# Shaping a nanobody against a winged helix-turn-helix regulator

The target is a winged helix-turn-helix transcriptional regulator from Rhodobacterales, possibly one domain of the full protein. The site is mostly helical, with a short adjoining loop, and mixes aromatic and charged side chains. The binder is a nanobody that approaches mainly through its CDR2 and CDR3 loops.

Target sequence: MKQDQKPRPRQLTSFVTFRLARLQASLNAQATAILKANSGLSLVEWRILQTLEWFEFNTLKQLSDVTEIDKGQLSRKIAAMVDKGLLEQTPDDLDKRVQHLNLTQRARDICAKAVPIMQARQDHLLKDVSKDDLEEFYKVIAKLEAASKTREIP

Starting nanobody: QVQLVESGGGPVEAGGSLRLSCAASGRTDRPYLMAWFRQAPGKEREFLSVLSARGTRTSIADSVKGRFTMSRDPAKITVYLQMNGLKPEDTAVYYCAAAGYHLGIDLDFKYAYEDWGQGTQVTVSS

Computed backbone of the complex, before any changes:
């Protein structure tokens, strides 16, 4: 006989990963709408431009590695951004086979106008979140990130 | 992980200048942002300035704009905070921080930074 069942919160575990995916989709949809209305940029274009501007990854390999976007898909997006006048590719001074990605001045101007709007979006998202709750949220995120790096579960 | 060591703090008279340094070591084979924060007694840690991974862009907090300038040594992974026109209100522990790749635009937020130095004390007398 084995009937001492204690309910397990299995729904709670599934709820965490499911809710994170839904939240991410909702946040992406909001950012997409705001960026389109105020800059004409897609979310992917915005992320590529911000990555190149602040972290200054300027090769396709570097950008693919950090964004985790397939190189082929990323290459097509970059080519489209060059055609739109957002990016330029230039050969490396020492090795012509290496190509560097740089923002055009037009892209810098678009981003400079979009940054304060995207900062206001962030302020809106957090307006009802206390500082203490936000600090605890970042602690929980860090624990989940660390736990998710393991590929084998003991 | 990047290890950070601040230096150059100390006592200074009001109106004076100081130059803080932050030397980075450890895992420096990847691009990272470098930033300066400060914390006055009884106050929260306050963002001052951030420098892009290759040092070509900066952002500086309005509270210190025109008085503080962030820069880096192009030959080294060392960043500086030049502080001019110091006031007693600038008395604080000054921290260097580093952030690996992320897509956040709120670079003035302390949780954007994963590595922190121990801090250096700046004391401005009136």
């Amino acid at each position: 006989m084995k009937q001492d069942q204690k309910p397990r919160p299995r729904q709670l575990t599934s709820f965490v990963t499911f809710r994170l995916a839904r939240l991410q989709a909702s946040l992406n949809a909001q950012a997409t709408a705001i960026l389109k209305a105020n800059s004409g940029l897609s979310l992917v274009e915005w992320r590529i431009l911000q990555t190149l501007e602040w972290f200054e990854f300027n090769t396709l390999k570097q950008l693919s590695d950090v964004t985790e976007i397939d190189k082929g898909q990323l290459s097509r997006k970059i080519a489209a951004m060059v055609d739109k006048g957002l990016l330029e590719q230039t050969p490396d001074d020492l090795d012509k086979r290496v190509q560097h990605l740089n923002l055009t001045q037009r892209a810098r101007d678009i981003c400079a106008k979009a940054v304060p709007i995207m900062q206001a979006r962030q302020d809106h998202l957090l307006k009802d979140v206390s500082k203490d709750d936000l600090e605890e949220f970042y602690k929980v995120i860090a624990k989940l990130e660390a736990a998710s790096k393991t590929r084998e579960i003991p | 992980q990047v290890q950070l060591v601040e230096s150059g703090g100390g006592p200074v008279e009001a109106g004076g200048s100081l130059r803080l340094s932050c030397a980075a070591s450890g895992r420096t084979d990847r691009p990272y942002l470098m930033a300066w924060f400060r914390q006055a007694p009884g106050k929260e840690r306050e963002f001052l300035s951030v420098l892009s991974a290759r040092g070509t862009r900066t952002s500086i907090a309005d509270s210190v704009k025109g008085r503080f300038t962030m820069s880096r040594d192009p030959a080294k992974i060392t960043v500086y905070l030049q502080m001019n026109g110091l006031k007693p209100e600038d008395t604080a522990v000054y921290y260097c921080a580093a952030a690996g790749y992320h897509l956040g635009i709120d670079l003035d937020f302390k949780y954007a930074y994963e590595d922190w130095g121990q801090g250096t004390q700046v004391t401005v007398s009136s």

All structures and binding outcomes here are computational estimates, and none has been measured. Numbering runs sequentially along each chain, without an antibody scheme. Each candidate makes changes to the incumbent, the best nanobody so far, and is compared with it.

## CDR2 and the CDR3 helix contacts

What follows from changing valine 50 to phenylalanine, threonine 56 to tyrosine and phenylalanine 109 to asparagine?

Result: Predicted binding is reduced, and the incumbent stays. The pose shifts, and binder positions 33, 50, 52 and 53 lose contacts with target Trp54. Asn109 also gives up Phe109's packing on target Leu134 and Tyr138. Crowding at 50 or lost hydrophobic surface at 109 could be responsible.

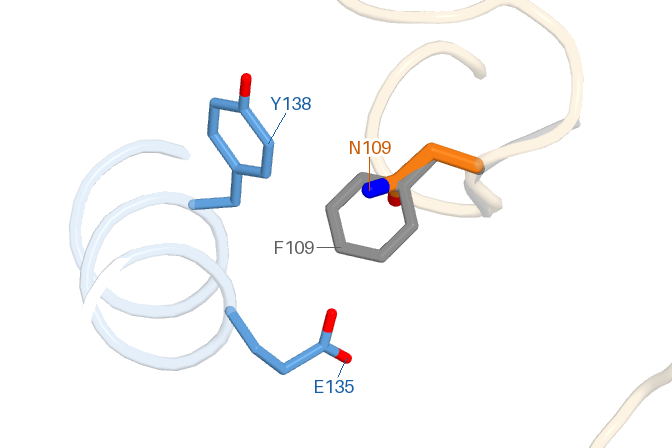
Phenylalanine 109 to asparagine near target Glu135 and Tyr138, with the old binder laid onto the new pose, the old side chain gray, the new orange and target residues blue. In every panel, a dashed line is a polar contact in that particular model; a bond that most other predictions lack is treated as absent in the text.

What about serine 59 to methionine with isoleucine 105 to valine?

Result: The predicted effect is neutral, so neither is kept. Met59 only grazes target Trp54, and the shorter Val105 loosens the packing on target Trp46, Met118 and Gln119. A new hydrogen bond from binder Asp106 to target Gln122 may compensate.

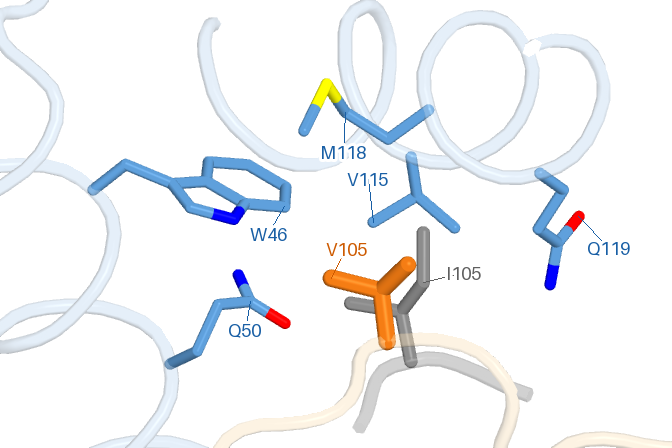
Isoleucine 105 to valine beside target Trp46, Gln50, Met118 and Gln119.

How do serine 52 to glycine and leucine 107 to methionine fare?

Result: Predicted binding is essentially unchanged, and the incumbent remains. Gly52 cannot make serine's side-chain hydrogen bond to target Glu56, but the backbone of binder Gly55 gains one to that residue. Met107 rests on target Trp54 as leucine does.

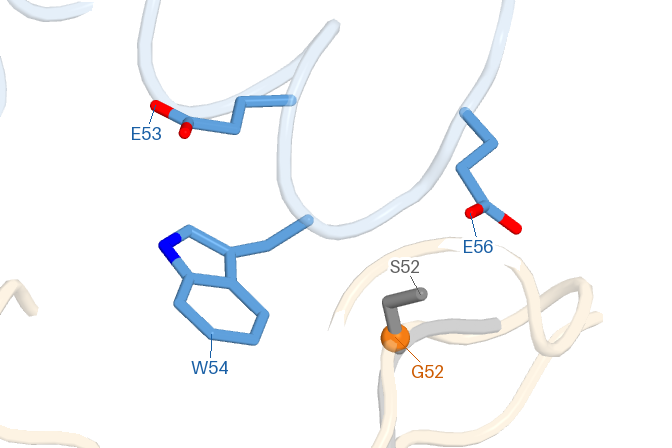
Serine 52 to glycine near target Glu53, Trp54 and Glu56.

What happens with aspartate 106 to glutamate and leucine 107 to valine?

Result: The candidate scores about level and is set aside. Glu106 loses contact with target Gln122, while Val107 still packs against target Trp54. Position 107 appears to accept several hydrophobic shapes.

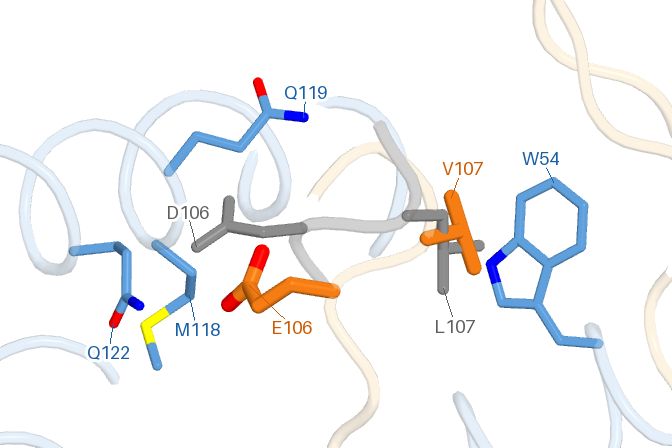
Aspartate 106 to glutamate and leucine 107 to valine, with target Trp54, Gln119 and Gln122.

## CDR3's tyrosines and the target loop

What is the effect of tyrosine 101 to arginine plus tyrosine 111 to arginine?

Result: It is predicted to be strongly deleterious, and both are discarded. No reliable pose emerges. In the incumbent, Tyr101 hydrogen-bonds to target Thr51 and nestles against Phe55, Phe57 and Val66, while binder Tyr111 lies on target Glu135 and Tyr138. Flexible, charged side chains probably replace these rings poorly.

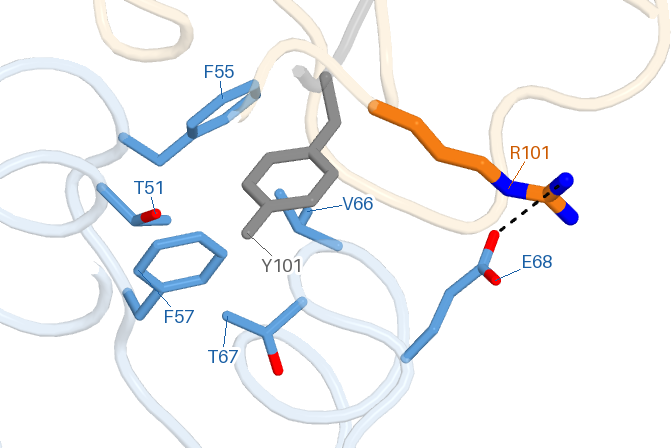
Tyrosine 101 to arginine among target Thr51, Phe55, Phe57 and Val66.

And threonine 56 to arginine with tyrosine 101 to phenylalanine?

Result: Predicted binding is about the same, leaving the incumbent in place. Arg56 leans on target Glu56 without threonine's hydrogen bond. Phe101 lacks the hydroxyl that bonds to target Thr51 and settles against target Val66 and Thr67. The ring may matter more than its hydroxyl.

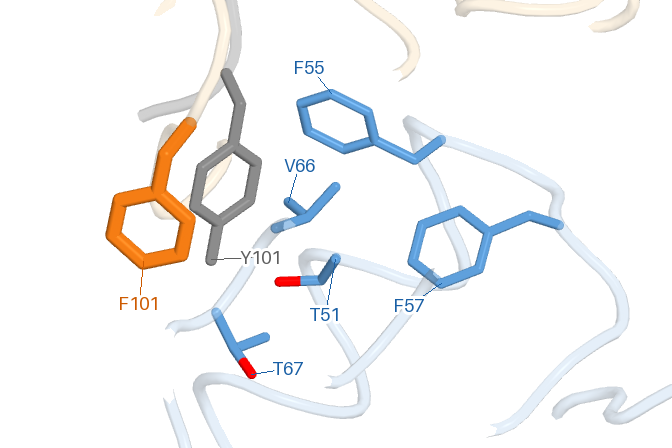
Tyrosine 101 to phenylalanine near target Thr51, Val66 and Thr67.

What comes of alanine 53 to arginine, threonine 56 to serine and leucine 103 to glutamate?

Result: Predicted binding is improved, and this becomes the incumbent. Arg53 retains alanine's backbone bonds, adds hydrogen bonds to the backbone of target Phe55 and Glu56, and packs on target Phe57. Ser56 preserves the bond to target Glu56. Glu103 adds a salt bridge to target Arg47, which leucine only packs against. The arginine and glutamate both look useful, though their contributions cannot be separated.

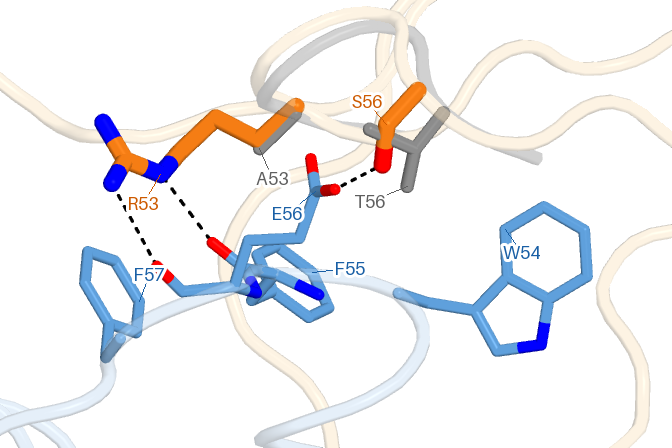
Alanine 53 to arginine and threonine 56 to serine along target Trp54, Phe55, Glu56 and Phe57.

## Charged contacts and the surroundings of target Trp54

How does the design respond to glycine 55 to asparagine, glutamate 103 to aspartate and tyrosine 111 to phenylalanine?

Result: It scores far below the incumbent, which stays. Asp103 keeps the charge but loses target Arg47, perhaps for lack of reach. Asn55 bonds to the backbone of target Glu53, while binder Ser52 and Arg53 lose hydrogen bonds to target Glu56 and Trp54, respectively. Phe111 still packs on target Tyr138, so the other changes are likelier causes.

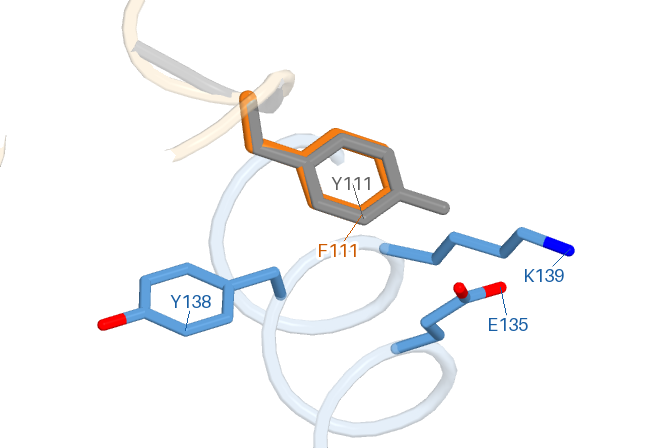
Tyrosine 111 to phenylalanine beside target Glu135 and Tyr138, with the old binder laid onto the new pose.

What about tyrosine 32 to histidine, serine 52 to histidine and glycine 104 to leucine?

Result: The predicted effect is strongly negative, and none is kept. The model finds no dependable pose. Binder Ser52 sits against target Trp54 and Glu56, where a ring may not fit. Binder Tyr32 and Gly104 only brush the target, though changing them could disturb their own loops.

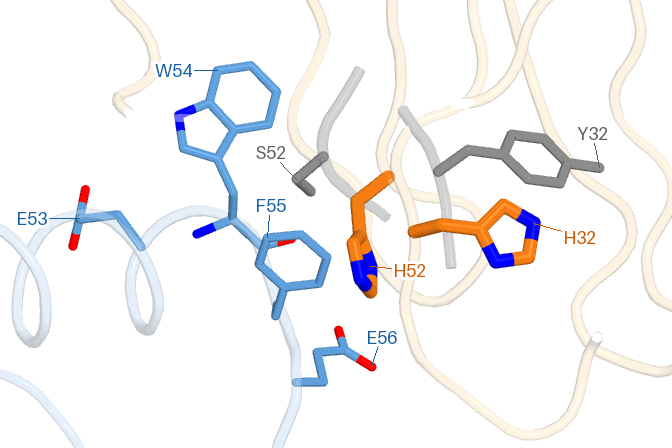
Serine 52 to histidine and tyrosine 32 to histidine near target Trp54, Phe55 and Glu56.

How does serine 52 to valine combine with tyrosine 101 to phenylalanine?

Result: The pair scores below the incumbent and is dropped. Val52 touches target Trp54 but cannot hydrogen-bond through its side chain, and binder Arg53 and Ser56 also lose bonds to target Glu56. Phe101 loses target Thr51 and Phe55. Since Phe101 appears in an earlier neutral candidate, valine is the likelier cause.

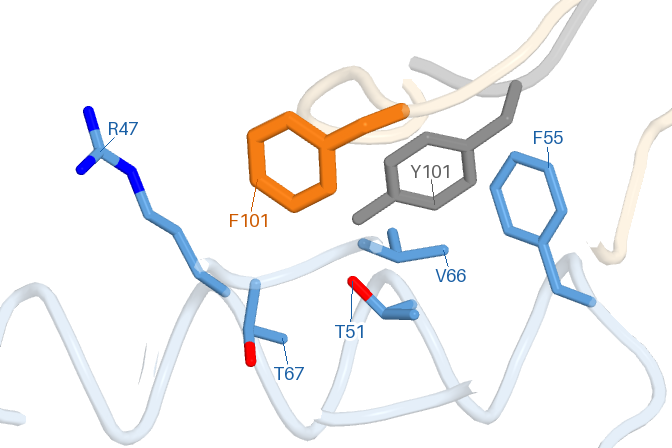
Tyrosine 101 to phenylalanine with target Arg47, Thr51, Phe55 and Val66.

What do arginine 54 to glutamate and isoleucine 105 to leucine do?

Result: Predicted binding is greatly reduced, so the incumbent holds. Binder Glu54 loses arginine's contacts with target Glu56, and binder Ser52 and Arg53 lose bonds to it too. Repulsion between the acids is plausible. Leu105 keeps target Trp46 and Met118 but loses Gln50.

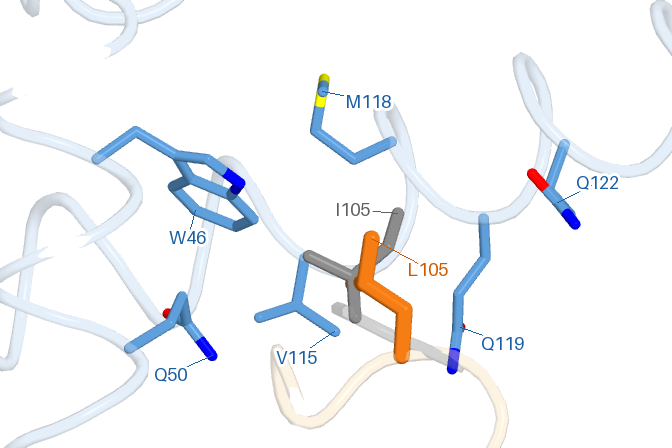
Isoleucine 105 to leucine near target Trp46, Gln50 and Met118.

What follows from arginine 57 to tyrosine and glutamate 103 to alanine?

Result: The changes are predicted to be highly deleterious and are rejected. The pose becomes uncertain. They remove the partners of target Glu53 and Arg47, and losing those salt bridges probably outweighs any relief from binder Arg57's proximity to the like-charged target Arg108.

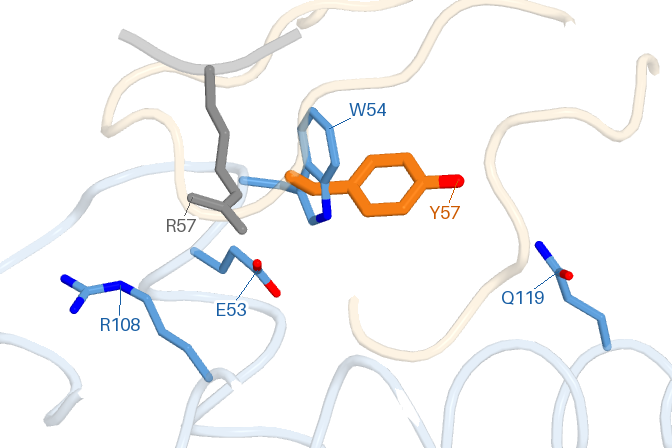
Arginine 57 to tyrosine near target Glu53, Trp54 and Arg108, with the candidate laid onto the incumbent's pose.

How do serine 52 to valine, histidine 102 to methionine and tyrosine 111 to leucine perform?

Result: The candidate scores far lower and is not retained. It has no trustworthy pose. The original residues contact target Glu56, Phe55 and Tyr138, respectively. Val52 still allows a pose when paired with Phe101, suggesting that the changes at 102 or 111 add to the damage.

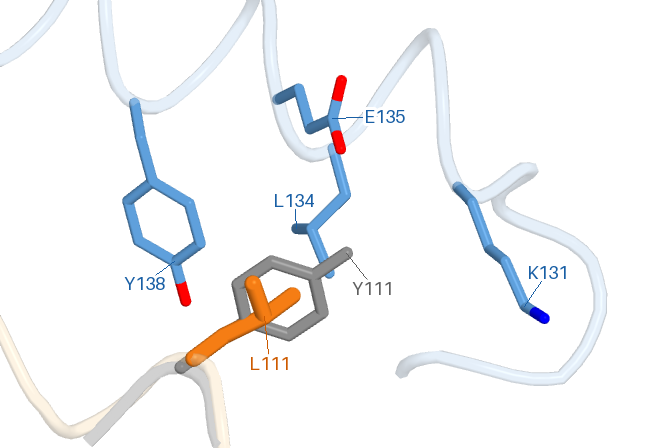
Tyrosine 111 to leucine near target Leu134, Glu135 and Tyr138, with the candidate laid onto the incumbent's pose.

## Around target Phe55, Gln119 and Gln122

What happens with aspartate 108 to phenylalanine and alanine 112 to tyrosine?

Result: The predicted effect is positive, and both enter the incumbent. Binder Asp108 scarcely reaches target Gln119, whereas Phe108 packs on it and on Val115, plausibly covering exposed helix surface. Tyr112 only skims target Phe55. Binder Tyr101 and Ile105 also gain packing on target Phe57 and Phe55, respectively, so part of the benefit may be indirect.

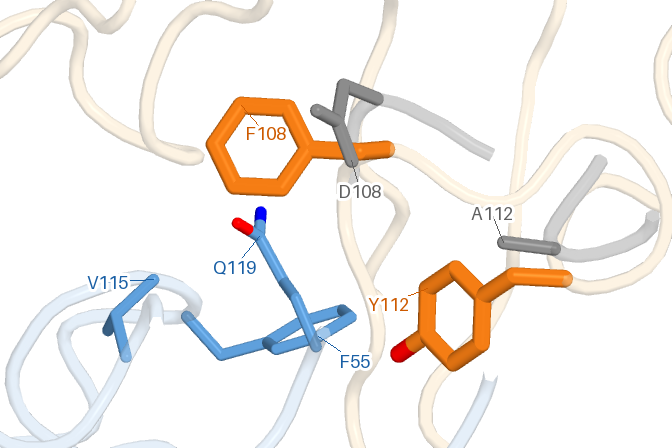
Aspartate 108 to phenylalanine and alanine 112 to tyrosine, with target Phe55, Val115 and Gln119.

What about serine 52 to leucine with threonine 58 to methionine?

Result: Predicted binding is sharply reduced, and neither carries forward. No convincing pose is found. Binder Thr58 has little target contact, so suspicion falls on Leu52 crowding target Trp54 and Glu56. That fits the neutral outcome with glycine and the losses with larger residues.

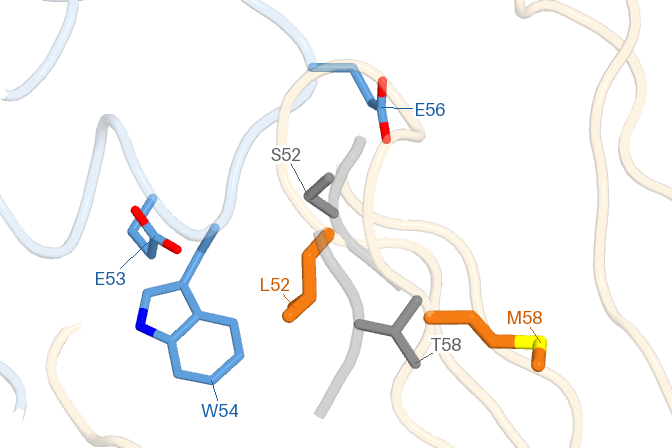
Serine 52 to leucine and threonine 58 to methionine near target Glu53, Trp54 and Glu56.

What is the effect of arginine 53 to glutamine and tyrosine 112 to aspartate?

Result: The candidate scores well below the incumbent, a large loss, and is discarded. Gln53 keeps the backbone bond to target Trp54 and the packing on Phe55, but loses arginine's other hydrogen bonds and its contact with Phe57. Asp112 makes no lasting contact. Arginine's reach and hydrogen-bond donors seem to suit this loop, though the aspartate may share the blame.

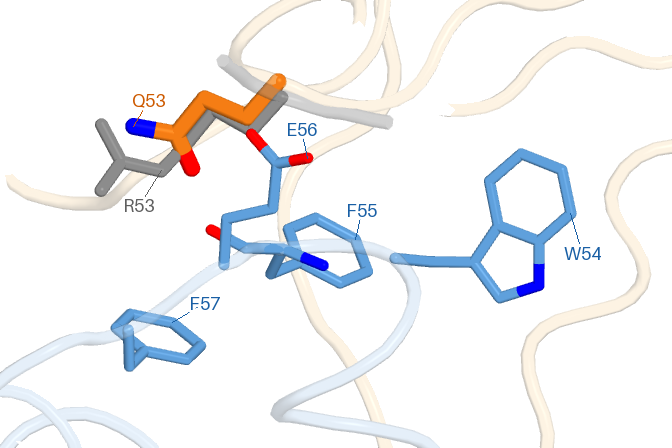
Arginine 53 to glutamine along target Trp54, Phe55, Glu56 and Phe57.

How do tyrosine 32 to glutamate and isoleucine 105 to leucine fare?

Result: The predicted effect is strongly negative, leaving the incumbent unchanged. No pose is modelled with confidence. Binder Ile105 now packs on target Gln50 and Phe55, which Tyr32 only grazes. Leucine's different branching or a new charge beside that ring could be responsible, but the contacts do not settle it.

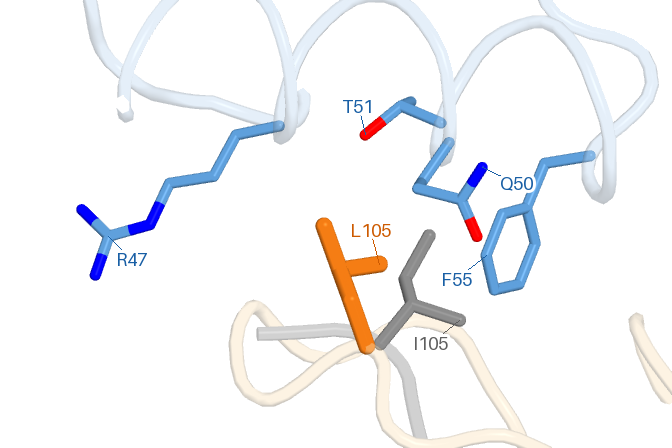
Isoleucine 105 to leucine near target Arg47, Gln50 and Phe55.

What comes of histidine 102 to serine and aspartate 106 to asparagine?

Result: The pair is predicted to be beneficial and becomes the incumbent. Neither histidine nor serine at 102 holds a steady target contact here. Asn106 hydrogen-bonds to target Gln122, which aspartate hardly touches, perhaps because an amide can both donate and accept. Framework Glu44 also regains its salt bridge with target Lys131.

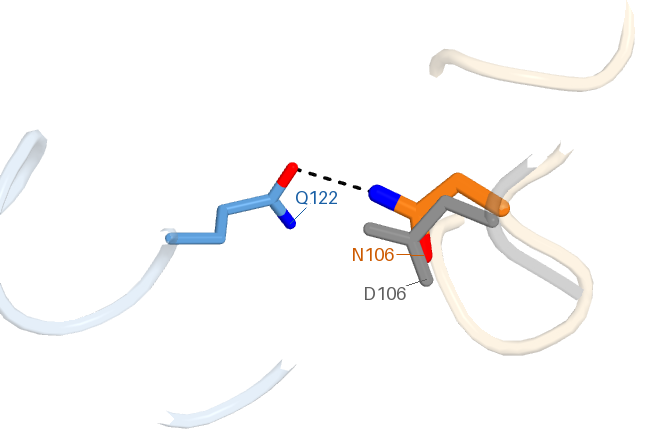
Aspartate 106 to asparagine beside target Gln122.

## What the target asks of a binder

The best design carries Arg53, Ser56, Ser102, Glu103, Asn106, Phe108 and Tyr112. It scores far above the starting nanobody, with a confidently predicted interface.

Final nanobody: QVQLVESGGGPVEAGGSLRLSCAASGRTDRPYLMAWFRQAPGKEREFLSVLSRRGSRTSIADSVKGRFTMSRDPAKITVYLQMNGLKPEDTAVYYCAAAGYSEGINLFFKYYYEDWGQGTQVTVSS

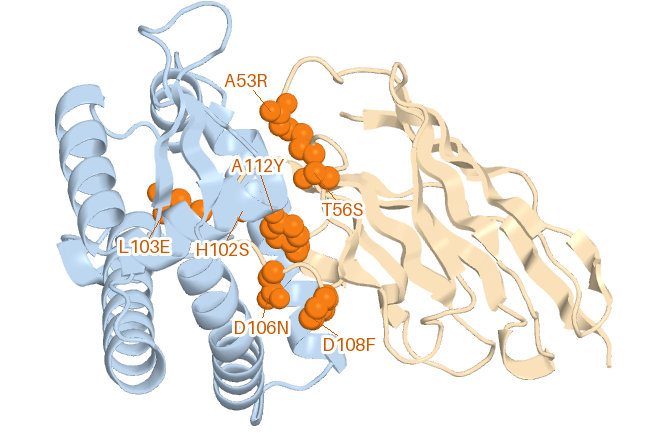
The whole final complex, with the target pale blue, the binder pale orange and side chains that differ from the start as orange spheres.

The predictions favor a close fit around target Trp54 through Phe57. That means a small residue at binder position 52, arginine at 53 to bond with the target backbone, and a small hydroxyl at 56 for target Glu56. Binder Leu33, Val50 and a hydrophobic residue at 107 cover target Trp54.

On the helices, they favor aromatic rings at binder 101, 108, 109 and 111, isoleucine at 105, and an amide at 106 for target Gln122. Binder Arg57 and Glu103 supply opposite charges to target Glu53 and Arg47.

The predictions disfavor candidates with bulk at binder 52, an acid at 54, leucine at 105, shorter replacements for Glu103, or nonaromatic residues at 101, 109 and 111. Each of these changes comes with others, so the individual preferences remain inferences.